The target was a cation:proton antiporter regulatory subunit from Bacillota, or possibly one domain of it.

Target sequence: MQVNITDLPGVGKKISFVNANNKKMVLIIHHTGKRELYFFEDDDDDAIFCFELTSEETKLLASQLLGATFEPLETEKLERVNMARNQYLVEWIDVAKHSRLAGMKVSDFRKRIPEGVTLIGIFRHDDLMVHPEPDAILETTDTIMVVGKRESMQNFVGQCKGKGKVN

Starting minibinder sequence: DDVERRRLLFFILLPVRRRRGGGVRRVTLLVAVDAEYTRNKKTGKERLRLELNFLDDDDDDDDIDFTDEALDIIAEVQPESLRILRAQ

Predicted starting complex, target first:
């Protein structure tokens, strides 16, 4: 792939891509966070299509472009997976009605998270709020999504479930 | 046992910060994702657990700090894994 990067003063960056089939695409990254994708036919100077992305939509698209592919693992790779040492877990933690988490600010929750655990987001009303604002408040019925090392995560999840209930 | 279990094993690339020796570097690491779906047959409760196994190289004692981009990727991988596993 041939790539050419040009600064556009007052606008952002222009990145031109030419793939192995000699198809051209131009990406404009605006200082505002907006992205524009322009697609071209072989000999045409005019784009045939423009696709706009917000900064958030760009994160979603980029994650798919970088992310999971379903591939059968060959035996050799399966052995490497089984022997992997650095295991991290992604867990969902429900904010129960009488949980100490209920009513807590995200900023306070982040201060109380043990080392090795990271907050991904808050799932509320069928929507995942990734990178939640520090002033956001955890509510009952929320589910928080976290990632961390296996040992740290297992202890943390157990503490949240056990200590959050009164009987 | 009244629990259904299903698994999905796949690769992703995660951009992370890695502390190694005297510095912190932004690197993209290959990660094997082991997604395990369970459903309680009596209550209908579902659970998706993702294990992220870094297949990188040499010293596994390095601290991994997830970049915002890595967290975005994980946030997208989880619902897609659930969708695929439910359809099995």

All structures and binding effects described here were computed rather than measured, and the predictions may be mistaken.

Variant 1 introduced P79L in the binder's first helix, and predicted affinity was essentially unchanged. P79 had made no lasting contact with the target, whereas the leucine reached target L128. Binder R49 also settled against target E91. The added hydrophobic contact brought no evident benefit, and the starting design remained the parent sequence.

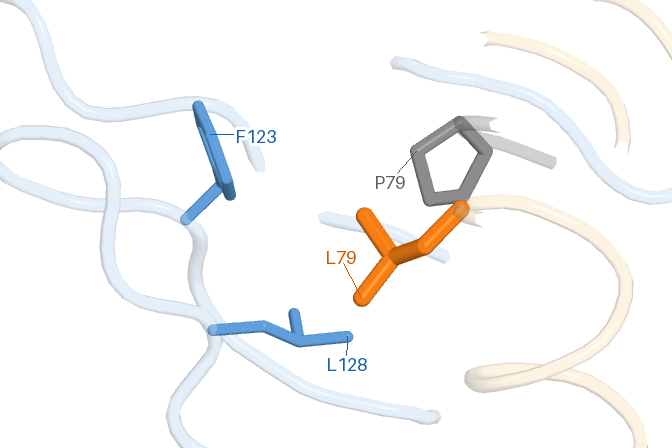
P79L near target F123 and L128, with the old side chain in gray, the new one in orange and target residues in blue. Each close-up shows one of several predicted models, with close polar atoms joined by dashes; a bond that most other predictions lack is treated as absent in the text.

Variant 2 changed the next helix position with E80I and scored level with the parent sequence. The glutamate had no regular partner, while the isoleucine lay against target L60. Pairing two aliphatic side chains is chemically reasonable, but this contact appeared to matter little. The mutation was not kept.

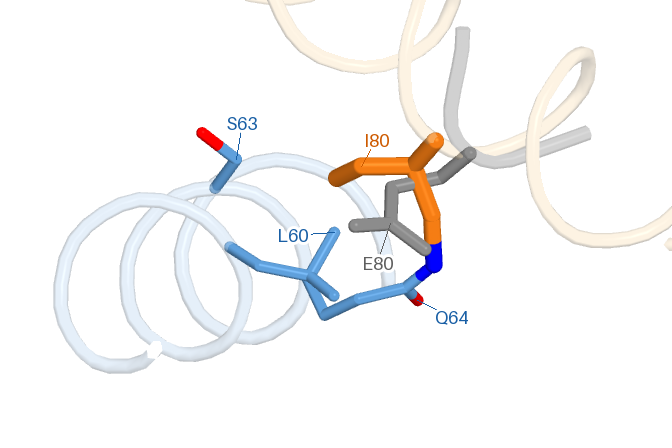
E80I with target L60, S63 and Q64.

Variant 3 combined F54Y in the third strand with D72Q and A75M in the first helix, and was predicted to weaken binding severely. In the parent sequence, F54 had formed a backbone hydrogen bond with target N86 and rested on target Y88, and D72 had hydrogen-bonded to target H131. A75 had only grazed target I120, L128, V130 and M145. The variant could not be placed reliably on the target, so its contacts were unknown. Methionine may have been too large for the space around A75, but any of the three mutations could have been responsible. All were discarded.

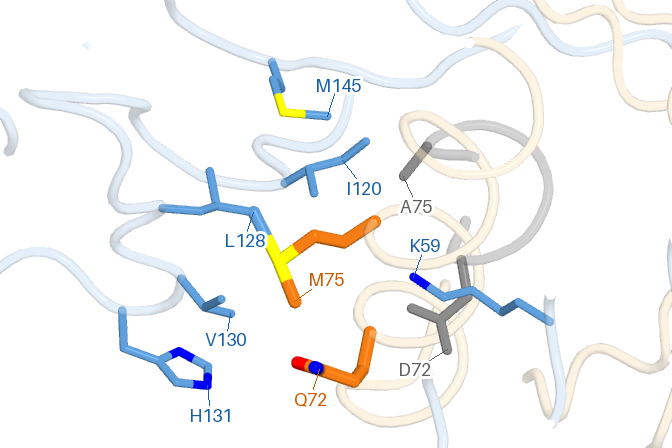
A75M and D72Q with target K59, I120, L128, V130, H131 and M145.

In variant 4, the third strand received E51T, and predicted affinity was higher. E51 had leaned on target L89 and formed a salt bridge with target R150. Threonine gave up the salt bridge, kept L89 and added contact with target Q87. Its β-branched side chain suits a strand, so it may have steadied the segment that paired with the target's backbone, a benefit that could outweigh an ion pair. This variant became the parent sequence.

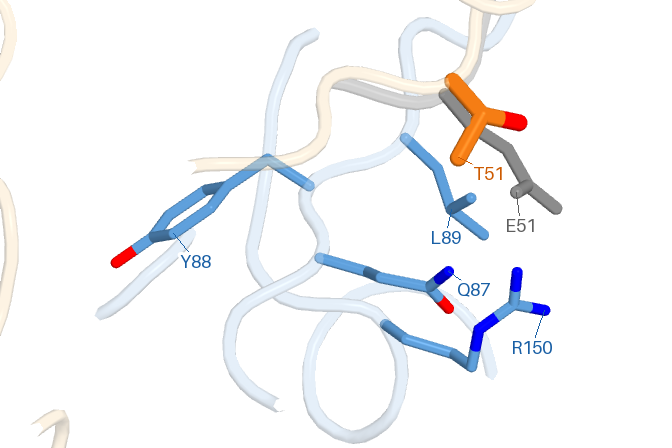
E51T with target Q87, Y88, L89 and R150.

Variant 5 paired L48F in the third strand with Q78S in the first helix and scored above the parent sequence. L48 had only brushed target W92, whereas phenylalanine packed against it. Q78 had lain across target W92 and M145, and the smaller serine kept M145 while hydrogen-bonding to W92. Binder A75 also gained contact with target V130, and binder P79 with target W92 and M145. The shorter side chain may have let the helix sit closer, although its effect could not be separated from that of the new aromatic ring. Both mutations were carried forward.

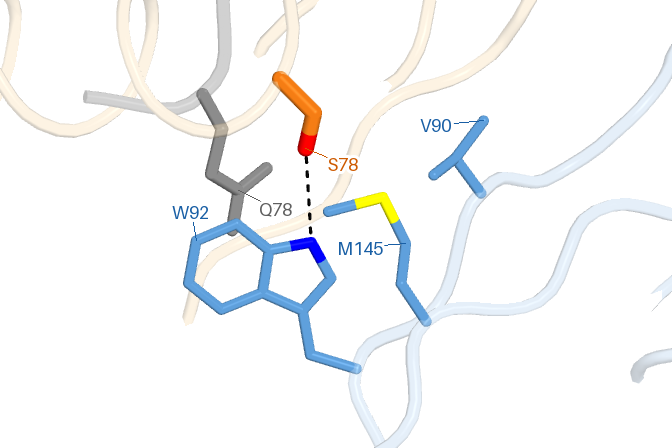
Q78S with target V90, W92 and M145.

Variant 6 placed P79L in this new background, and the mutation was computed to be neutral. Proline now touched target W92, F123 and M145. Leucine kept the first two and exchanged M145 for L128. Meanwhile, binder S78 lost its hydrogen bond to target W92, and binder A75 lost contact with target V130. The gains and losses may have cancelled, and the parent sequence was retained.

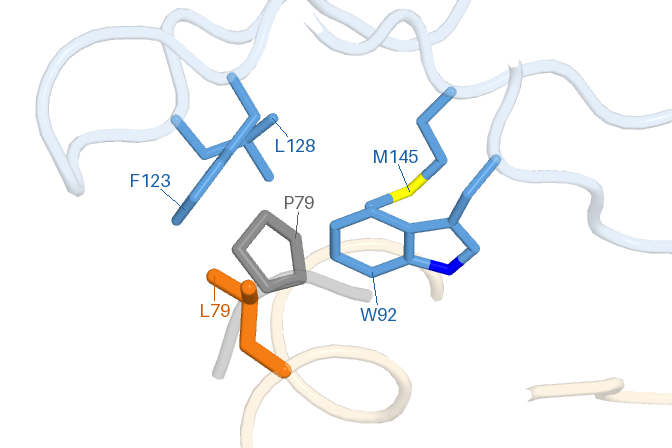
P79L with target W92, F123, L128 and M145.

Variant 7 made L9F in the first strand together with the reversion T51E, and predicted affinity was lower. L9 had contacted target L73 and L78, while phenylalanine contacted L78 and V81. E51 kept target L89 and restored the salt bridge to target R150. The result agreed with the preference for threonine seen in variant 4, although L9F may also have contributed. Neither mutation was kept.

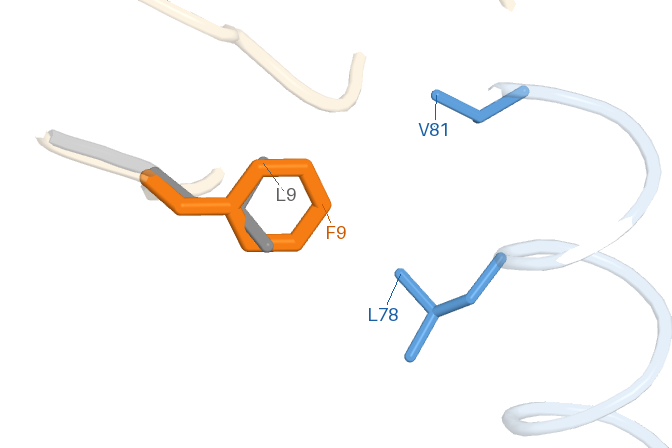
L9F with target L78 and V81, the old binder overlaid on the new pose.

Variant 8 carried F54M in the third strand, with no appreciable effect on predicted binding. Like phenylalanine, methionine made the backbone hydrogen bond to target N86 and lay against target Y88, and it added packing with N86. The binder moved on the target, however, and lost both the salt bridge from its D63 to target K149 and the hydrogen bond from its I64 backbone to target Y88. An aromatic ring seemed dispensable at position 54, but F54 stayed in the parent sequence.

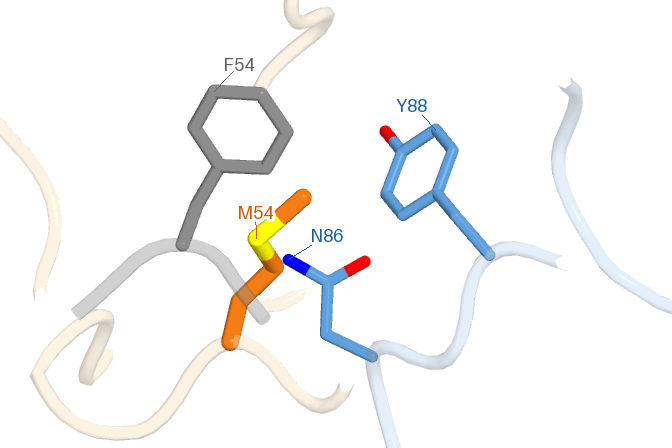
F54M with target N86 and Y88.

Variant 9, N53K in the same strand, scored about the same as the parent sequence. Asparagine had touched target V81 and hydrogen-bonded to target Q87, whereas lysine simply lay along Q87. Binder F54 gained contact with target N86, and the backbone of binder L55 formed a hydrogen bond to target R80. These may have offset the lost interactions. The lysine was not adopted.

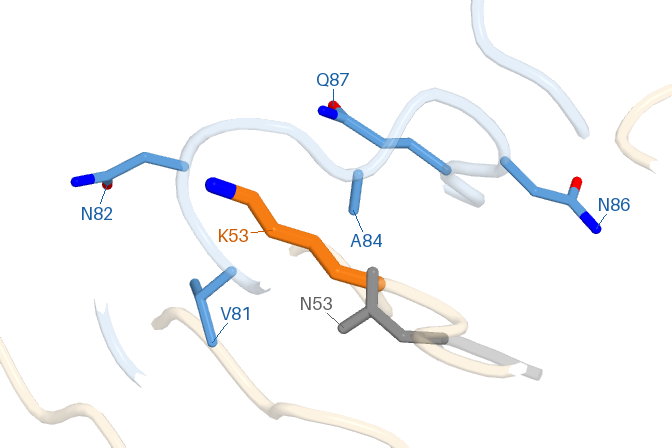
N53K with target V81, N82, A84, N86 and Q87.

Variant 10 brought together R49N in the third strand and L71I and A75L in the first helix, a combination computed to be strongly unfavorable. R49N removed a positive charge near target R150 and left only a glancing contact with target E91. At position 71, isoleucine kept target H131 but traded T118 for I120. L75 reached target I120, L128, V130 and M145, where alanine had packed only against V130.

Despite those additions, binder I74 lost target I120, and binder S78 lost both target W92 and M145. The leucine may have wedged its helix neighbors away from the surface. That would also fit variant 3, though neither variant isolated position 75. The mutations were dropped.

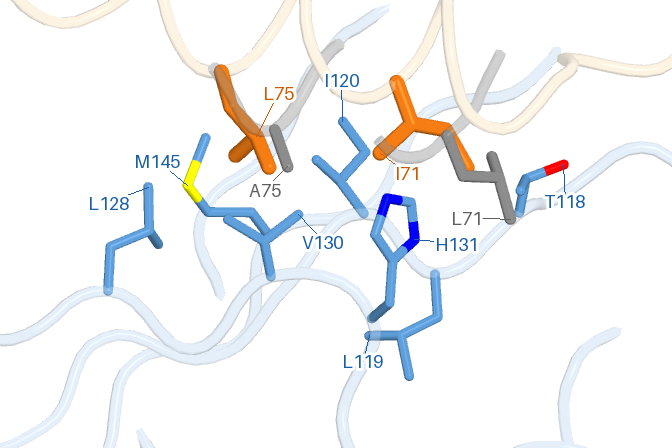
A75L and L71I with target T118, L119, I120, L128, V130, H131 and M145.

Variant 11 contained the loop mutation D59A and the helix mutations L71F and D72E, and it scored below the parent sequence. D59 had lacked a stable partner, while A59 made a backbone hydrogen bond to target N86. F71 added target I120 to the T118 and H131 contacts of leucine. The longer E72 lost the aspartate's hydrogen bond to target H131 and only skimmed target V130, although binder D68 picked up a bond to H131. Binder I74 again lost target I120, and binder P79 lost target M145. The larger side chains may have disturbed the seating of the helix. None of the three was retained.

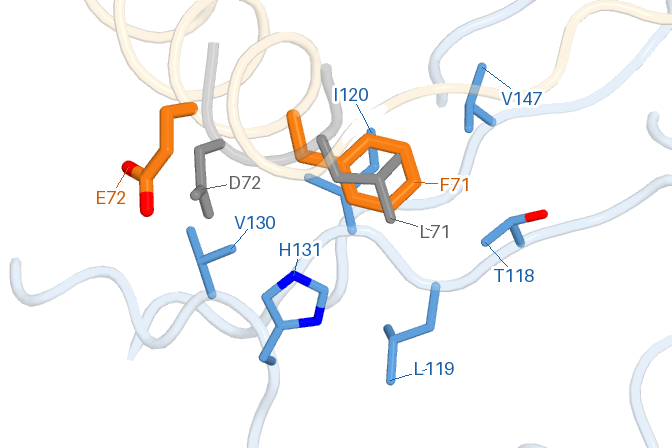
L71F and D72E with target T118, L119, I120, V130, H131 and V147.

For variant 12, the mutations were D34W in the second strand, L52V in the third and F66L in a loop, and predicted affinity was far lower. Tryptophan made only slight contact with target L78, where aspartate had none. V52 preserved its backbone pairing and packing with target Y88 but no longer reached target V90. L66 likewise kept Y88 but lost target V147. The binder was repositioned, and its F54 lost the backbone hydrogen bond to target N86. Shrinking two hydrophobic side chains probably left the area around Y88 underfilled, although the individual effects were unresolved. The parent sequence stood.

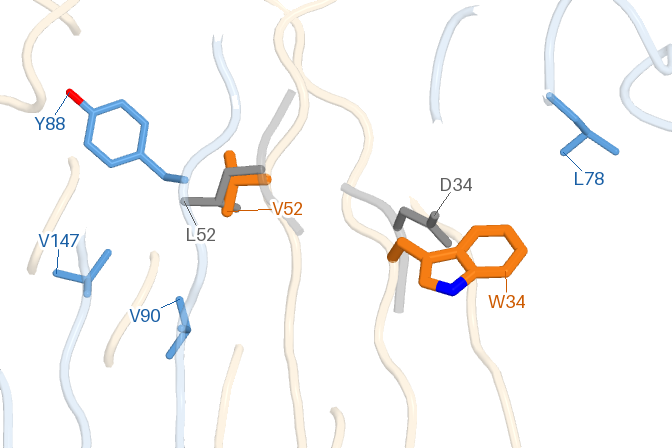
L52V and D34W with target L78, Y88, V90 and V147.

Variant 13 combined K45Y in the third strand with L55K in the following loop and left predicted affinity about where it was. Neither side chain at position 45 engaged the target consistently. Position 55 swapped a faint contact with target V81 for an equally faint one with target R85, which binder D56 also came to touch. Both sites appeared peripheral, and the mutations were set aside.

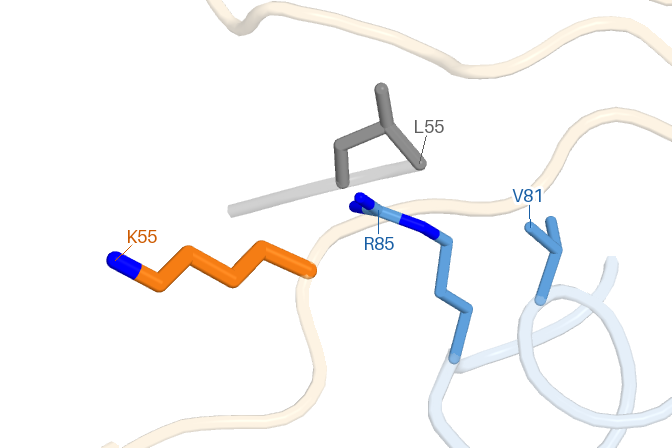
L55K with target V81 and R85.

Variant 14, with L8M in the first strand and D59E in a loop, scored on a par with the parent sequence. Neither original residue had a persistent target contact. Methionine just reached target T69, and glutamate found no partner. Binder L9 lost target L73 and binder N53 lost target V81, apparently at little cost. Neither mutation was carried forward.

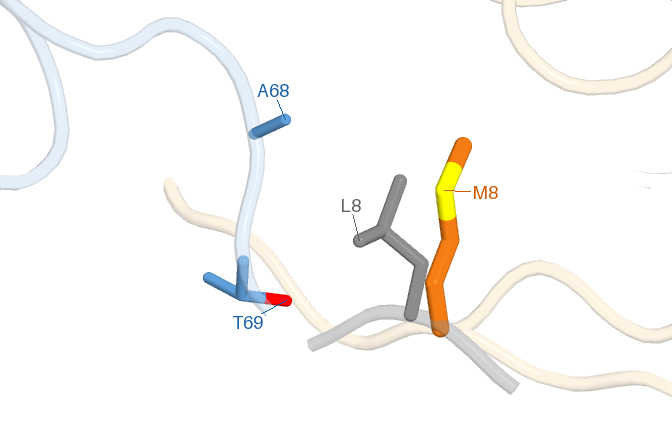
L8M with target A68 and T69.

Variant 15 introduced F48Q in the third strand, D60P in a loop and P79L in the first helix, and was predicted to strengthen binding. Glutamine replaced aromatic packing against target W92 with a hydrogen bond to it, while binder S78 lost its own bond to W92. L79 contacted target W92 and L128 in place of proline's W92, F123 and M145. D60 had been unengaged, but P60 rested against target R85, and the backbones of binder P60 and D62 both hydrogen-bonded to target K149.

Proline may have stiffened the acidic loop in a useful shape. P79L alone had twice been neutral, which pointed toward the other mutations or the combination without settling the cause. All three entered the parent sequence.

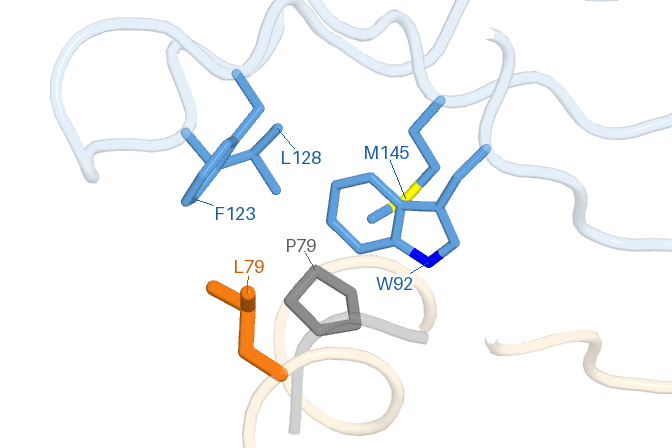
P79L with target W92, F123, L128 and M145.

Variant 16 combined R47N and N53K in the third strand with D68E in the first helix, and was computed to be neither favorable nor unfavorable. N47 removed a positive charge close to target K161 and made no contact of its own. K53 touched target V81 and Q87 but lacked the asparagine's hydrogen bond to Q87 and its contact with A84. E68 stayed against target H131 and added a backbone hydrogen bond to it, while binder Q48 lost its bond to target W92. Relieving the likely charge repulsion gave no net gain in this combination, and the parent sequence was kept.

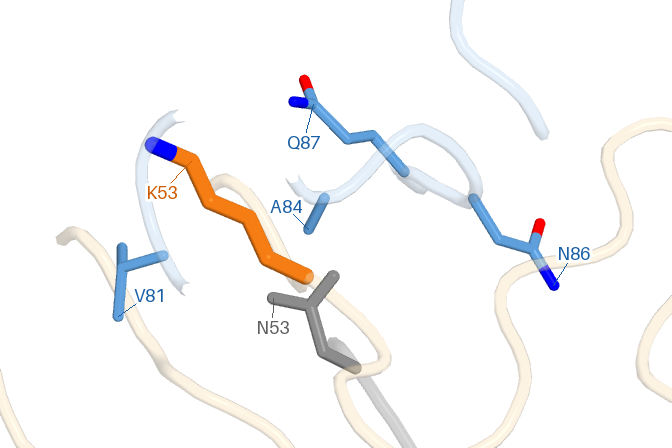
N53K with target V81, A84, N86 and Q87.

Variant 17 made the loop mutation P60W, and predicted affinity hardly moved. Tryptophan found no stable partner, so the proline's contacts with target R85 and K149 disappeared, as did the bond from binder D62 to K149. The contacts did not explain why these losses were tolerated, and the result cast doubt on the loop as the source of the gain in variant 15. P60 was retained.

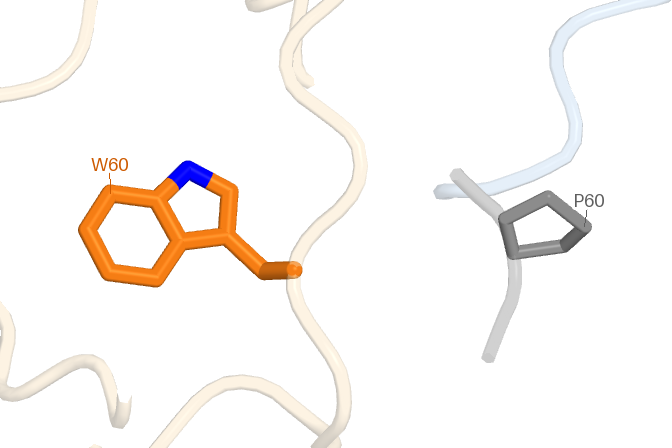
P60W, with the old binder overlaid on the new pose and no target residue near enough to be drawn.

The best design overall was variant 15, which differed from the start by L48Q, E51T, D60P, Q78S and P79L. It scored far above the starting design, and its interface was modelled with confidence.

Final sequence: DDVERRRLLFFILLPVRRRRGGGVRRVTLLVAVDAEYTRNKKTGKERQRLTLNFLDDDDPDDDIDFTDEALDIIAEVSLESLRILRAQ

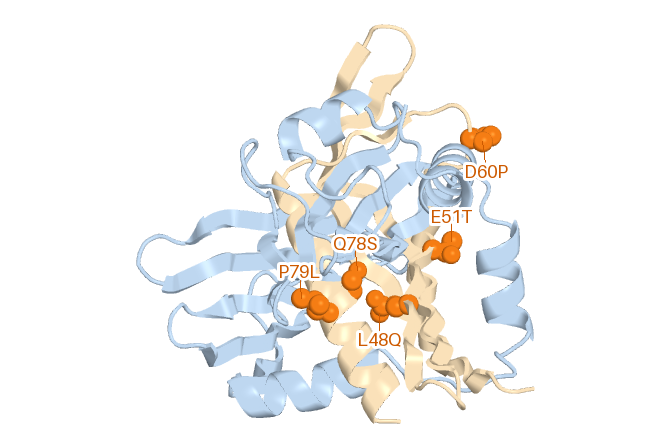
The whole final complex, with the target in pale blue, the binder in pale orange and side chains that differ from the start as orange spheres.

The predictions favored a binder whose strand paired, through the backbones of L50, L52 and F54, with target V90, Y88 and N86. Hydrophobic side chains at binder positions 50, 52, 54, 64, 66 and 74 covered target Y88, V90, I120 and V147, with methionine tolerated at 54. At binder position 51, threonine against target Q87 and L89 was preferred to a glutamate paired with target R150. Around target W92, the favored combination was a hydrogen-bonding glutamine at binder position 48, a small serine at 78 and leucine at 79, though none was shown to help alone. In the helix, the best design kept a small alanine at 75, with L71 and D72 meeting target H131.

The predictions argued against combinations that enlarged binder position 75, altered 71 or 72, or shortened both 52 and 66, although each of these mutations was tested only alongside others. New contacts from binder positions 8, 55 and 80 brought no computed benefit. Preserving the strand pairing and the close fit of the helix appeared to matter more than adding contacts at the edges.